# Antibody substitutions against a Microbacterium response regulator

The antibody Fv studied here covers a long loop near the N-terminus of its target, together with neighbouring helical surface. That target is a response regulator transcription factor from Microbacterium, possibly just one domain of it.

Target sequence: MPRRHSANPGALRVRPTLSPLPELTSREQEVLEALGEGKSTSEIAAALHLSVGTVKGYLSSIMAKWNARDRVQVIVLAVRSGALVLT

Starting Fv: VH: EVQLVESGGGLVQPGGSLRLSCVASGLTGSISLMSWVRQAPGKGLEWVSAIHTQTKKTYYSDSVKGRFTISRDSSMNTLYLQMDSLRVEDTAVYFCARAEIYVEDPSGPTYLWPDYWGQGTLVTVSS VL: QSVVTQPPSVSAAPGQKVTISCSGGSFNIGSNAVSWYQQLPGTAPKLLIYDDSNRASGIPDRFSGSKSGTSATLDITGLQTGDEADYYCGTWLDSSFSTVFGGGTKLTVL

The predicted pose of the binder on its target:
């Protein structure tokens, strides 16, 4: 009998490790919400009274916290976790 | 280690009010759903209310909607349940519970289950 | 009332196996992950099983969960007197961030 494949009917399949999602700061949340409204980086910067460079910094921070490769993955994770509600 | 401690339970007459508190310690700073689950004597678990720790959005069961208000003070790591217009059927042990939100990977599903529970506080509504 | 049904009680002798069922519909158990909780007398619930079949940390492998269609099952083998407790299934409704619990099953070890 293989070590990993018990004959015991209660044996469970191995699952991938699950990762929790770190909380975002209030500013990161504002940037996330503006992104969810479809705003460009320039539009977010204008709406929040920030430079474009600062907005890109917040987006990079969100991507790092959530291990997301791009802003599309950020939006998917946000909607699935309830951090963002699309209307 | 996450610990949740409820307080504020007691005896109150129908139509009265009571405020429950749940002090949390050991939190990891992860997006979570903080909730109240109650258990009437000799009965099963009933979900009551929840608050999302990132958005602060609140959710209520139909049985308490309009009478109970959930809130959270993140600076004190404290969850509250304000219970107004109490009825005899609200008599229960009230548990505070936390469910971290987990992902398998960014393109996959999210997962949520209450994984930490307090020991509960008893609310008795009686004439 | 819960829309998820469990038998009110089950019993067996030490060393035996019990199966606790959790029956629902396509919109709860059929579409969402199932978790299982043990509640020892006078205590808070403790997570046993999450995502249908995964054991929580520290839970021995004599506890196992499975799901088929709209029905989930908790199996307990090698029963011990300390397993005497109430057992609840729960399912998360992702669109409303709420939990629906089964009515609970009292396990008696005779």
């Amino acid at each position: 009998m293989p070590r990993r494949h018990s004959a015991n009917p209660g044996a469970l399949r191995v699952r991938p490790t699950l990762s929790p999602l770190p909380e975002l700061t209030s500013r990161e949340q504002e940037v996330l919400e503006a992104l969810g409204e479809g705003k460009s980086t320039s539009e977010i910067a204008a709406a929040l009274h920030l430079s474009v460079g600062t907005v890109k910094g917040y987006l990079s921070s969100i991507m790092a916290k959530w291990n997301a490769r791009d802003r599309v993955q950020v939006i998917v994770l946000a909607v699935r976790s309830g951090a963002l509600v699309l209307t | 280690e996450v610990q949740l401690v409820e307080s504020g339970g007691g005896l109150v007459q129908p139509g009265g009010s009571l405020r429950l508190s749940c002090v949390a310690s050991g939190l990891t700073g992860s997006i979570s759903l903080m909730s109240w689950v109650r258990q009437a004597p000799g009965k099963g678990l009933e979900w009551v209310s929840a608050i999302h720790t990132q958005t602060k959005k609140t959710y209520y069961s139909d049985s308490v909607k309009g009478r109970f208000t959930i809130s959270r003070d993140s600076s004190m790591n404290t969850l509250y349940l304000q219970m107004d217009s109490l009825r005899v059927e609200d008599t229960a042990v009230y548990f505070c519970a936390r469910a971290e939100i987990y992902v398998e990977d960014p393109s996959g599903p999210t997962y949520l289950w209450p994984d930490y529970w307090g020991q509960g506080t008893l609310v008795t509504v009686s004439s | 009332q819960s829309v998820v049904t469990q038998p009110p009680s089950v019993s067996a002798a030490p060393g035996q196996k019990v199966t606790i069922s959790c029956s629902g519909g396509s919109f709860n158990i059929g579409s969402n992950a199932v978790s299982w909780y043990q509640q020892l007398p006078g205590t808070a619930p403790k997570l046993l099983i999450y995502d249908d079949s995964n054991r929580a940390s520290g839970i021995p492998d004599r506890f196992s969960g499975s799901k088929s269609g709209t029905s989930a099952t908790l199996d307990i083998t090698g029963l011990q007197t300390g397993d005497e407790a109430d057992y609840y299934c729960g399912t998360w409704l992702d669109s409303s961030f709420s939990t629906v619990f089964g009515g609970g099953t009292k396990l008696t070890v005779l």

All structures and binding changes here come from a computational model of the interface, and none is measured. HC and LC mark the antibody's heavy and light chains, numbered sequentially; residues without either label belong to the target. Each step is compared with the parent sequence, the best design so far.

## CDR-L2 and the target's N-terminal loop

Problem 1. LC Asn54 only grazes Arg13 and Arg15. How is predicted binding affected by LC N54L?

Solution. Positively, and the variant becomes the parent sequence. Leucine packs against Arg13 and Pro16, probably because their hydrocarbon portions suit a nonpolar partner. LC Asp51 and LC Ser53 gain hydrogen bonds to Arg13, although LC Asp51 loses its salt bridge with Arg15.

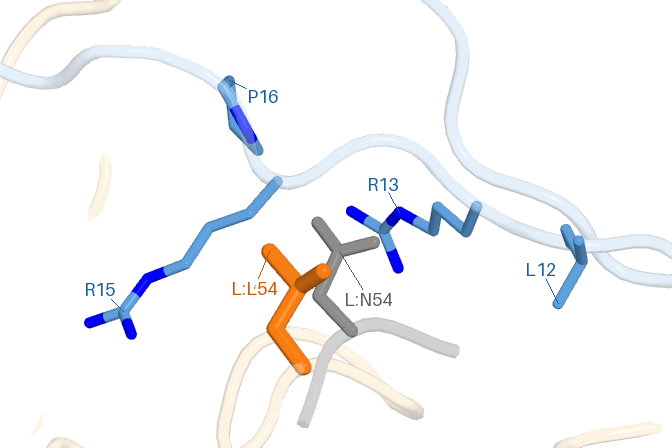
LC N54L beside Arg13, Arg15 and Pro16, with the old side chain gray, the new one orange and target residues blue. Throughout, dashed lines are the polar contacts of just the one model drawn; the text follows the consensus of the predictions, so the two can differ.

## CDR-H3 and CDR-H2

Problem 2. HC Glu104 rests against Pro16. Is HC E104I likely to harm binding?

Solution. No, it is predicted to be neutral, so the parent sequence stays. Isoleucine touches both Pro16 and Leu18. The extra contact brings no clear benefit, suggesting that this position needs neither the charge nor more nonpolar surface.

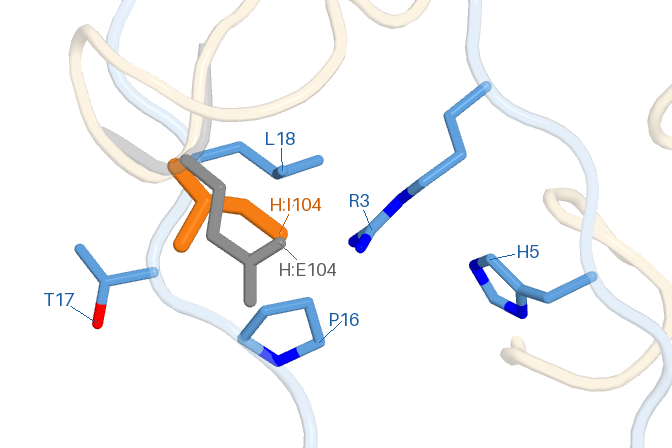
HC E104I with Pro16, Thr17 and Leu18.

Problem 3. HC His52, in CDR-H2, hydrogen-bonds to the Ser81 backbone and lies against Gly82. If we make HC H52T, do we lose affinity?

Solution. Yes, predicted affinity falls sharply, and the substitution is dropped. The model cannot place this variant reliably, so its contacts are unknown. Threonine may be too short to reach the backbone that histidine holds.

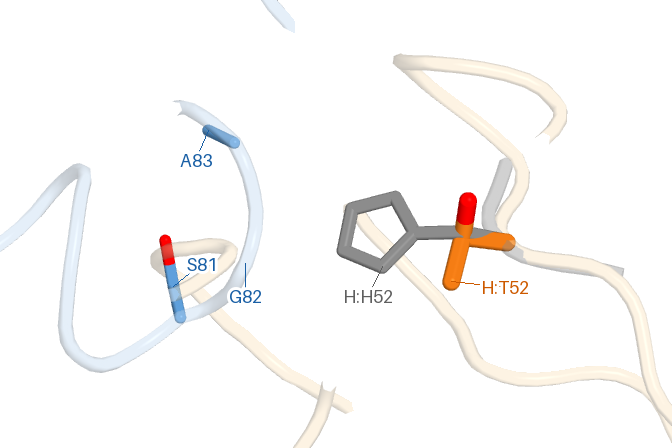
HC H52T laid onto the parent's pose, near Ser81, Gly82 and Ala83.

Problem 4. HC Tyr111 packs against Leu18. Would HC Y111E be expected to bind better or worse than the parent sequence?

Solution. Far worse in the model, and it is discarded. Glutamate still touches Leu18, but the antibody shifts. HC Ile101 loses its backbone hydrogen bond with Leu21, and LC Asp51 loses its hold on Arg13. A carboxylate is probably a poor replacement for an aromatic ring against leucine.

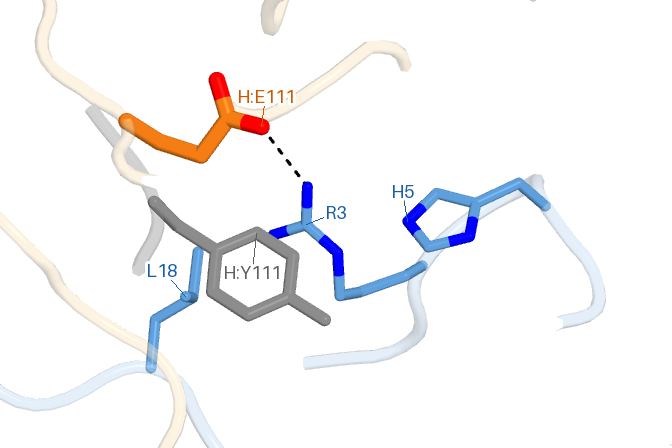
HC Y111E with Leu18, Arg3 and His5.

Problem 5. HC Gly108 hydrogen-bonds to Arg80 through its backbone. How does HC G108N affect computed binding?

Solution. It doesn't, really, and glycine stays. Asparagine keeps the bond, presumably because it needs no particular side chain, while neighbouring HC Ser107 loses its own bond to Arg80.

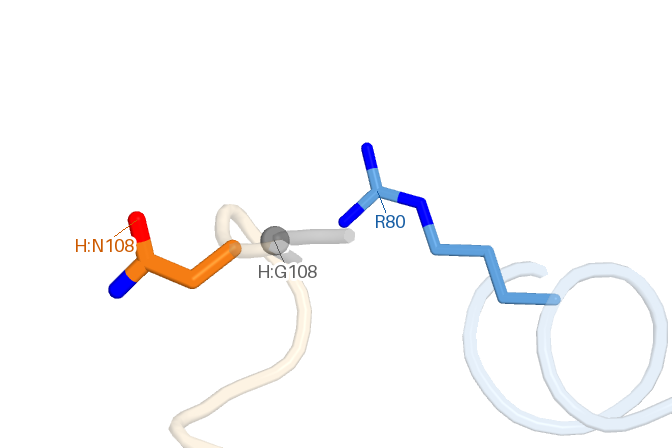
HC G108N next to Arg80.

Problem 6. HC Thr110 packs against Arg80 and hydrogen-bonds to its backbone. Is HC T110D likely to be harmful?

Solution. Yes, it is predicted to be very harmful and is not kept. Aspartate touches Arg3 and Arg80 but forms a salt bridge with neither. The hydrogen bond goes, as does the one between HC Ile101 and Leu21. Partly burying an unpaired charge may cost more than a new salt bridge elsewhere, from HC Arg72 to Glu23, repays.

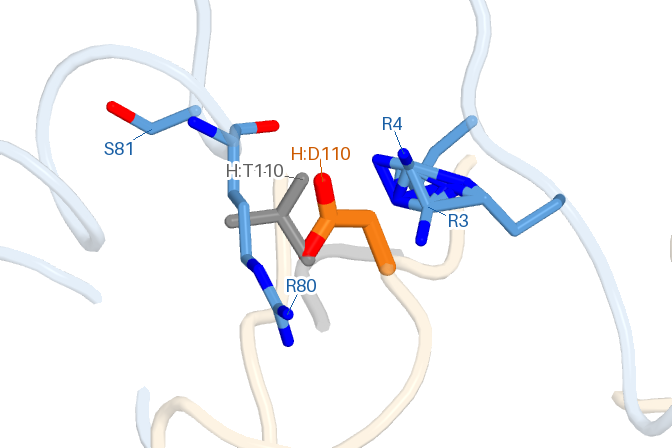
HC T110D among Arg3, Arg80 and Ser81.

Problem 7. HC Asp105 just brushes Leu77. Does HC D105E cost us affinity?

Solution. No, predicted affinity holds, and the parent sequence is unchanged. Glutamate finds no lasting target contact, so this conservative swap probably sits too far out to matter.

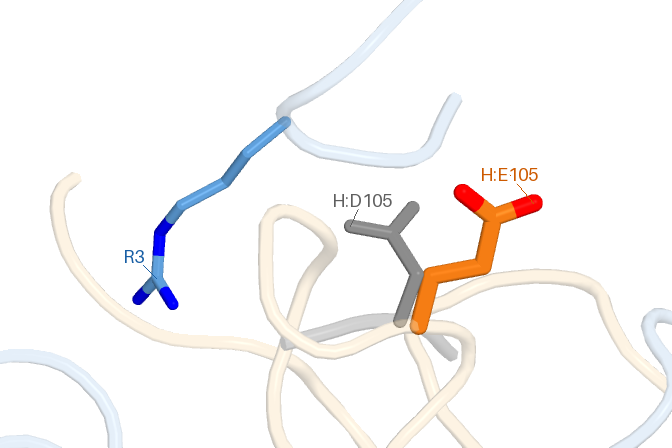
HC D105E with Arg3.

## CDR-H3 between the Leu18 loop and the Arg80 helix

Problem 8. HC Tyr102 lies along Leu18, Ser19 and Pro20. Would HC Y102R bind better or worse than the parent sequence in the model?

Solution. Better, by prediction, and it is carried forward alongside LC N54L. Arginine packs against Leu18 and Ser19 but gives up Pro20, while HC Ile31 regains a contact with Trp66. Its long hydrocarbon stem may stand in for the ring, but with no new salt bridge, the contacts do not clearly explain the gain.

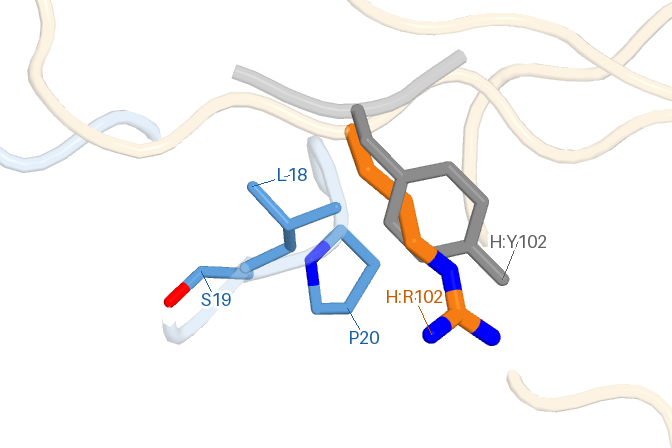
HC Y102R along Leu18, Ser19 and Pro20.

Problem 9. HC Tyr111 still leans on Leu18. How is modelled binding affected by HC Y111T?

Solution. Negatively, so tyrosine stays. Threonine hardly reaches Leu18, and packing is also lost between HC Pro106 and Leu77 and between LC Leu54 and Pro16. HC Arg102 and HC Glu104 make new contacts with Leu18, apparently without compensating. Together with the glutamate result, this suggests that the position needs a large, uncharged surface.

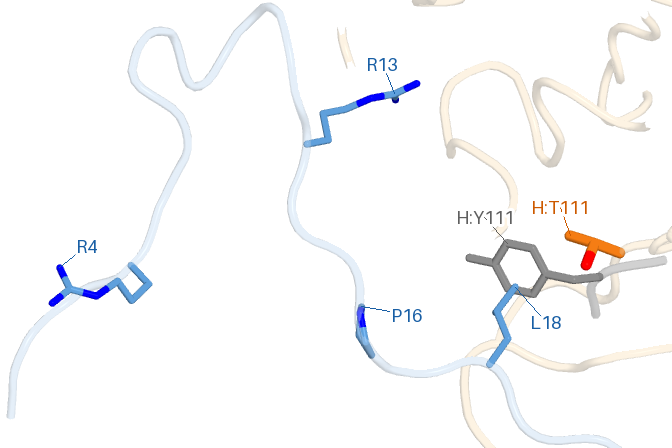
HC Y111T with Arg13, Pro16 and Leu18.

Problem 10. HC Ile101 packs against Ser81. Is HC I101L likely to hurt binding?

Solution. No, the prediction is neutral, and it is not adopted. Leucine packs against Ser81 and Leu21, with a backbone hydrogen bond to the latter. HC Val103 meanwhile loses contact with Leu21 and Leu77, so the isomer may simply redistribute the packing.

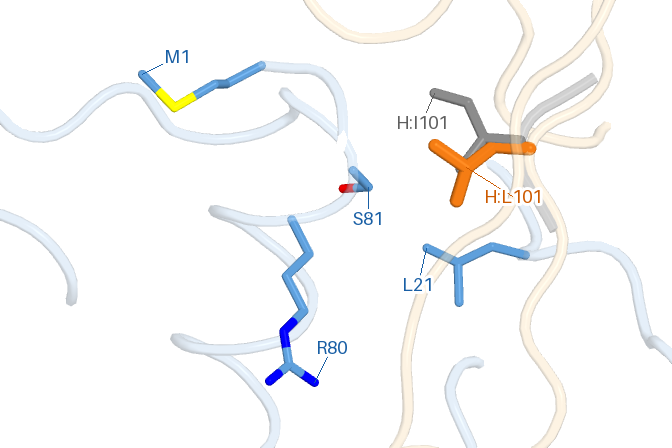
HC I101L between Leu21 and Ser81.

Problem 11. HC Thr110 retains its packing and hydrogen bond with Arg80. If we make HC T110I, do we lose affinity?

Solution. No, we gain predicted affinity, and the substitution joins the parent sequence. Isoleucine gives up the hydrogen bond but packs against both Arg80 and Ser81, though HC Val103 loses its contacts with Leu21 and Leu77. Aspartate also lacked that bond and fared poorly, so the site appears to prefer nonpolar bulk to negative charge, despite the arginine.

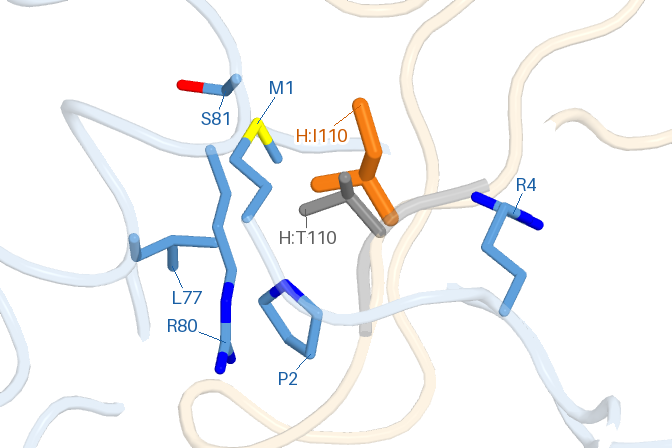
HC T110I with Leu77, Arg80 and Ser81.

Problem 12. HC Val103 forms a backbone-to-backbone hydrogen bond with Ser19. Should HC V103P bind better or worse than the parent sequence?

Solution. Much worse, the model predicts, and valine is retained. Proline packs against Leu21 and Leu77, but the Ser19 bond disappears. The likely cause is that proline has no backbone NH to donate and also restricts the loop's shape.

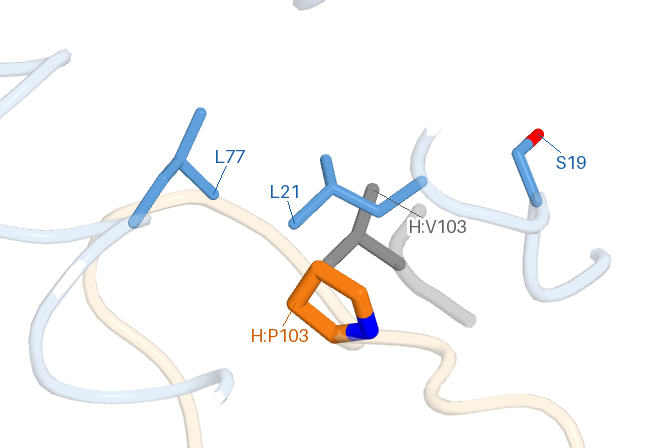
HC V103P near Ser19, Leu21 and Leu77.

Problem 13. Again take HC Val103, with its backbone bond to Ser19. How is predicted binding affected by HC V103I?

Solution. It is about the same, leaving the parent sequence in place. Isoleucine keeps the bond and reaches Leu77. Both replacements add packing, but only this one preserves the bond, which suggests that the backbone matters most here.

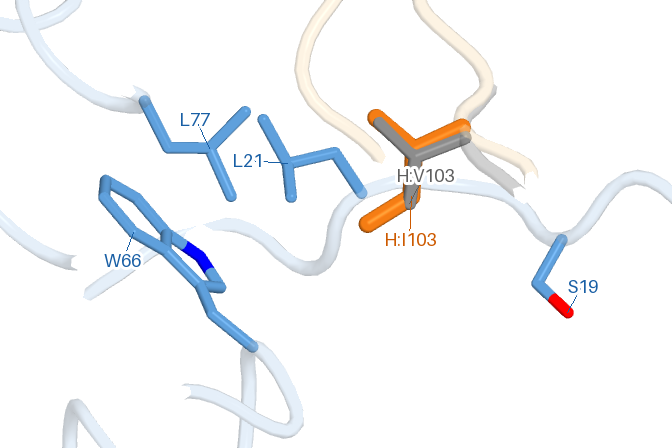
HC V103I with Ser19, Leu21, Trp66 and Leu77.

Problem 14. With HC T110I present, HC Ile101 packs against Ser81 and pairs its backbone with Leu21. Is HC I101L likely to be harmful now?

Solution. No, it is again predicted to be neutral and is left out. Leucine keeps both interactions, although HC Ile110 loses touch with Ser81. Either isomer seems to fit.

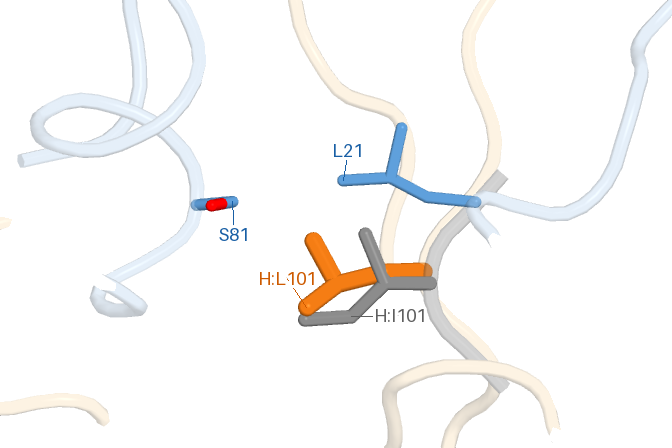
HC I101L with Leu21 and Ser81.

## The rim of CDR-L2

Problem 15. LC Ser57 has no persistent contact with the target. Do we lose affinity with LC S57N?

Solution. No, computed affinity is about the same, and serine stays. Asparagine only skims Arg15, probably too lightly to contribute.

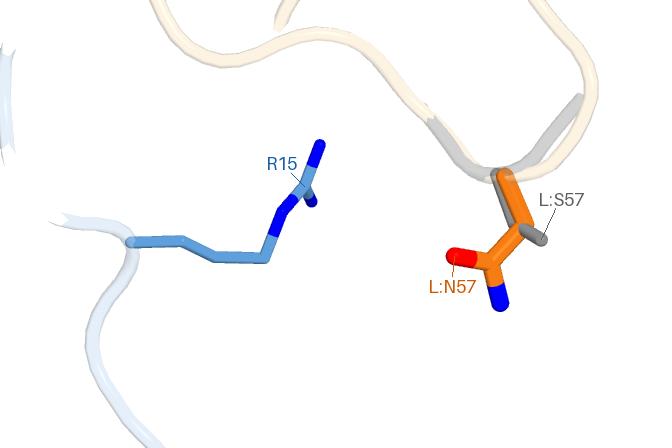
LC S57N near Arg15.

## The whole interface

The best design overall is LC N54L + HC Y102R + HC T110I. It is predicted to bind far better than the starting Fv, and its interface is modelled with confidence.

Final Fv: VH: EVQLVESGGGLVQPGGSLRLSCVASGLTGSISLMSWVRQAPGKGLEWVSAIHTQTKKTYYSDSVKGRFTISRDSSMNTLYLQMDSLRVEDTAVYFCARAEIRVEDPSGPIYLWPDYWGQGTLVTVSS VL: QSVVTQPPSVSAAPGQKVTISCSGGSFNIGSNAVSWYQQLPGTAPKLLIYDDSLRASGIPDRFSGSKSGTSATLDITGLQTGDEADYYCGTWLDSSFSTVFGGGTKLTVL

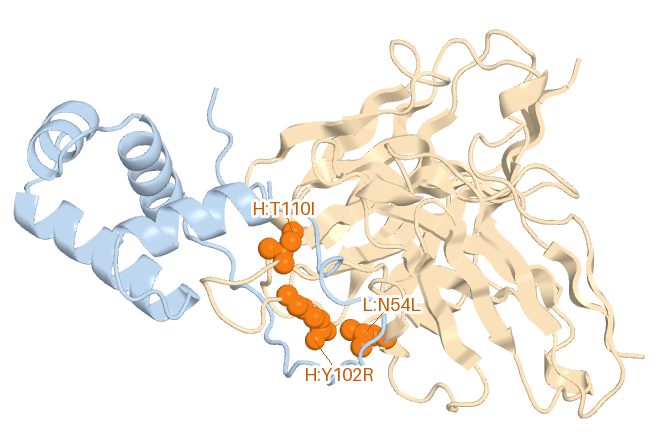
The final complex, with the target pale blue, the antibody pale orange and side chains that differ from the start as orange spheres.

The predictions favor a binder that pairs its backbone with the target's loop: HC Val103 with Ser19, HC Ile31 and HC Ile101 with Leu21, and HC Gly29 with Glu23. CDR-H2 adds polar contacts, including HC His52 to the Ser81 backbone. Its bonds from HC Thr53 to Glu23 and from HC Gln54 to Leu24 and Gln29 appear in both the starting and final designs but are untested.

Among side chains, the predictions favor nonpolar leucine at LC 54 against Arg13 and Pro16, nonpolar isoleucine at HC 110 against Arg80 and Ser81, and the tyrosine ring at HC 111 against Leu18. Arginine is preferred to tyrosine at HC 102, for uncertain reasons. HC 101, 104, 105 and 108 and LC 57 tolerate the replacements tried, as HC 103 does isoleucine.

They argue against acidic residues at HC 110 and 111, threonine at HC 52 or 111, and proline at HC 103. On this arginine-rich surface, a nearby positive charge is not reason enough to add a negative one.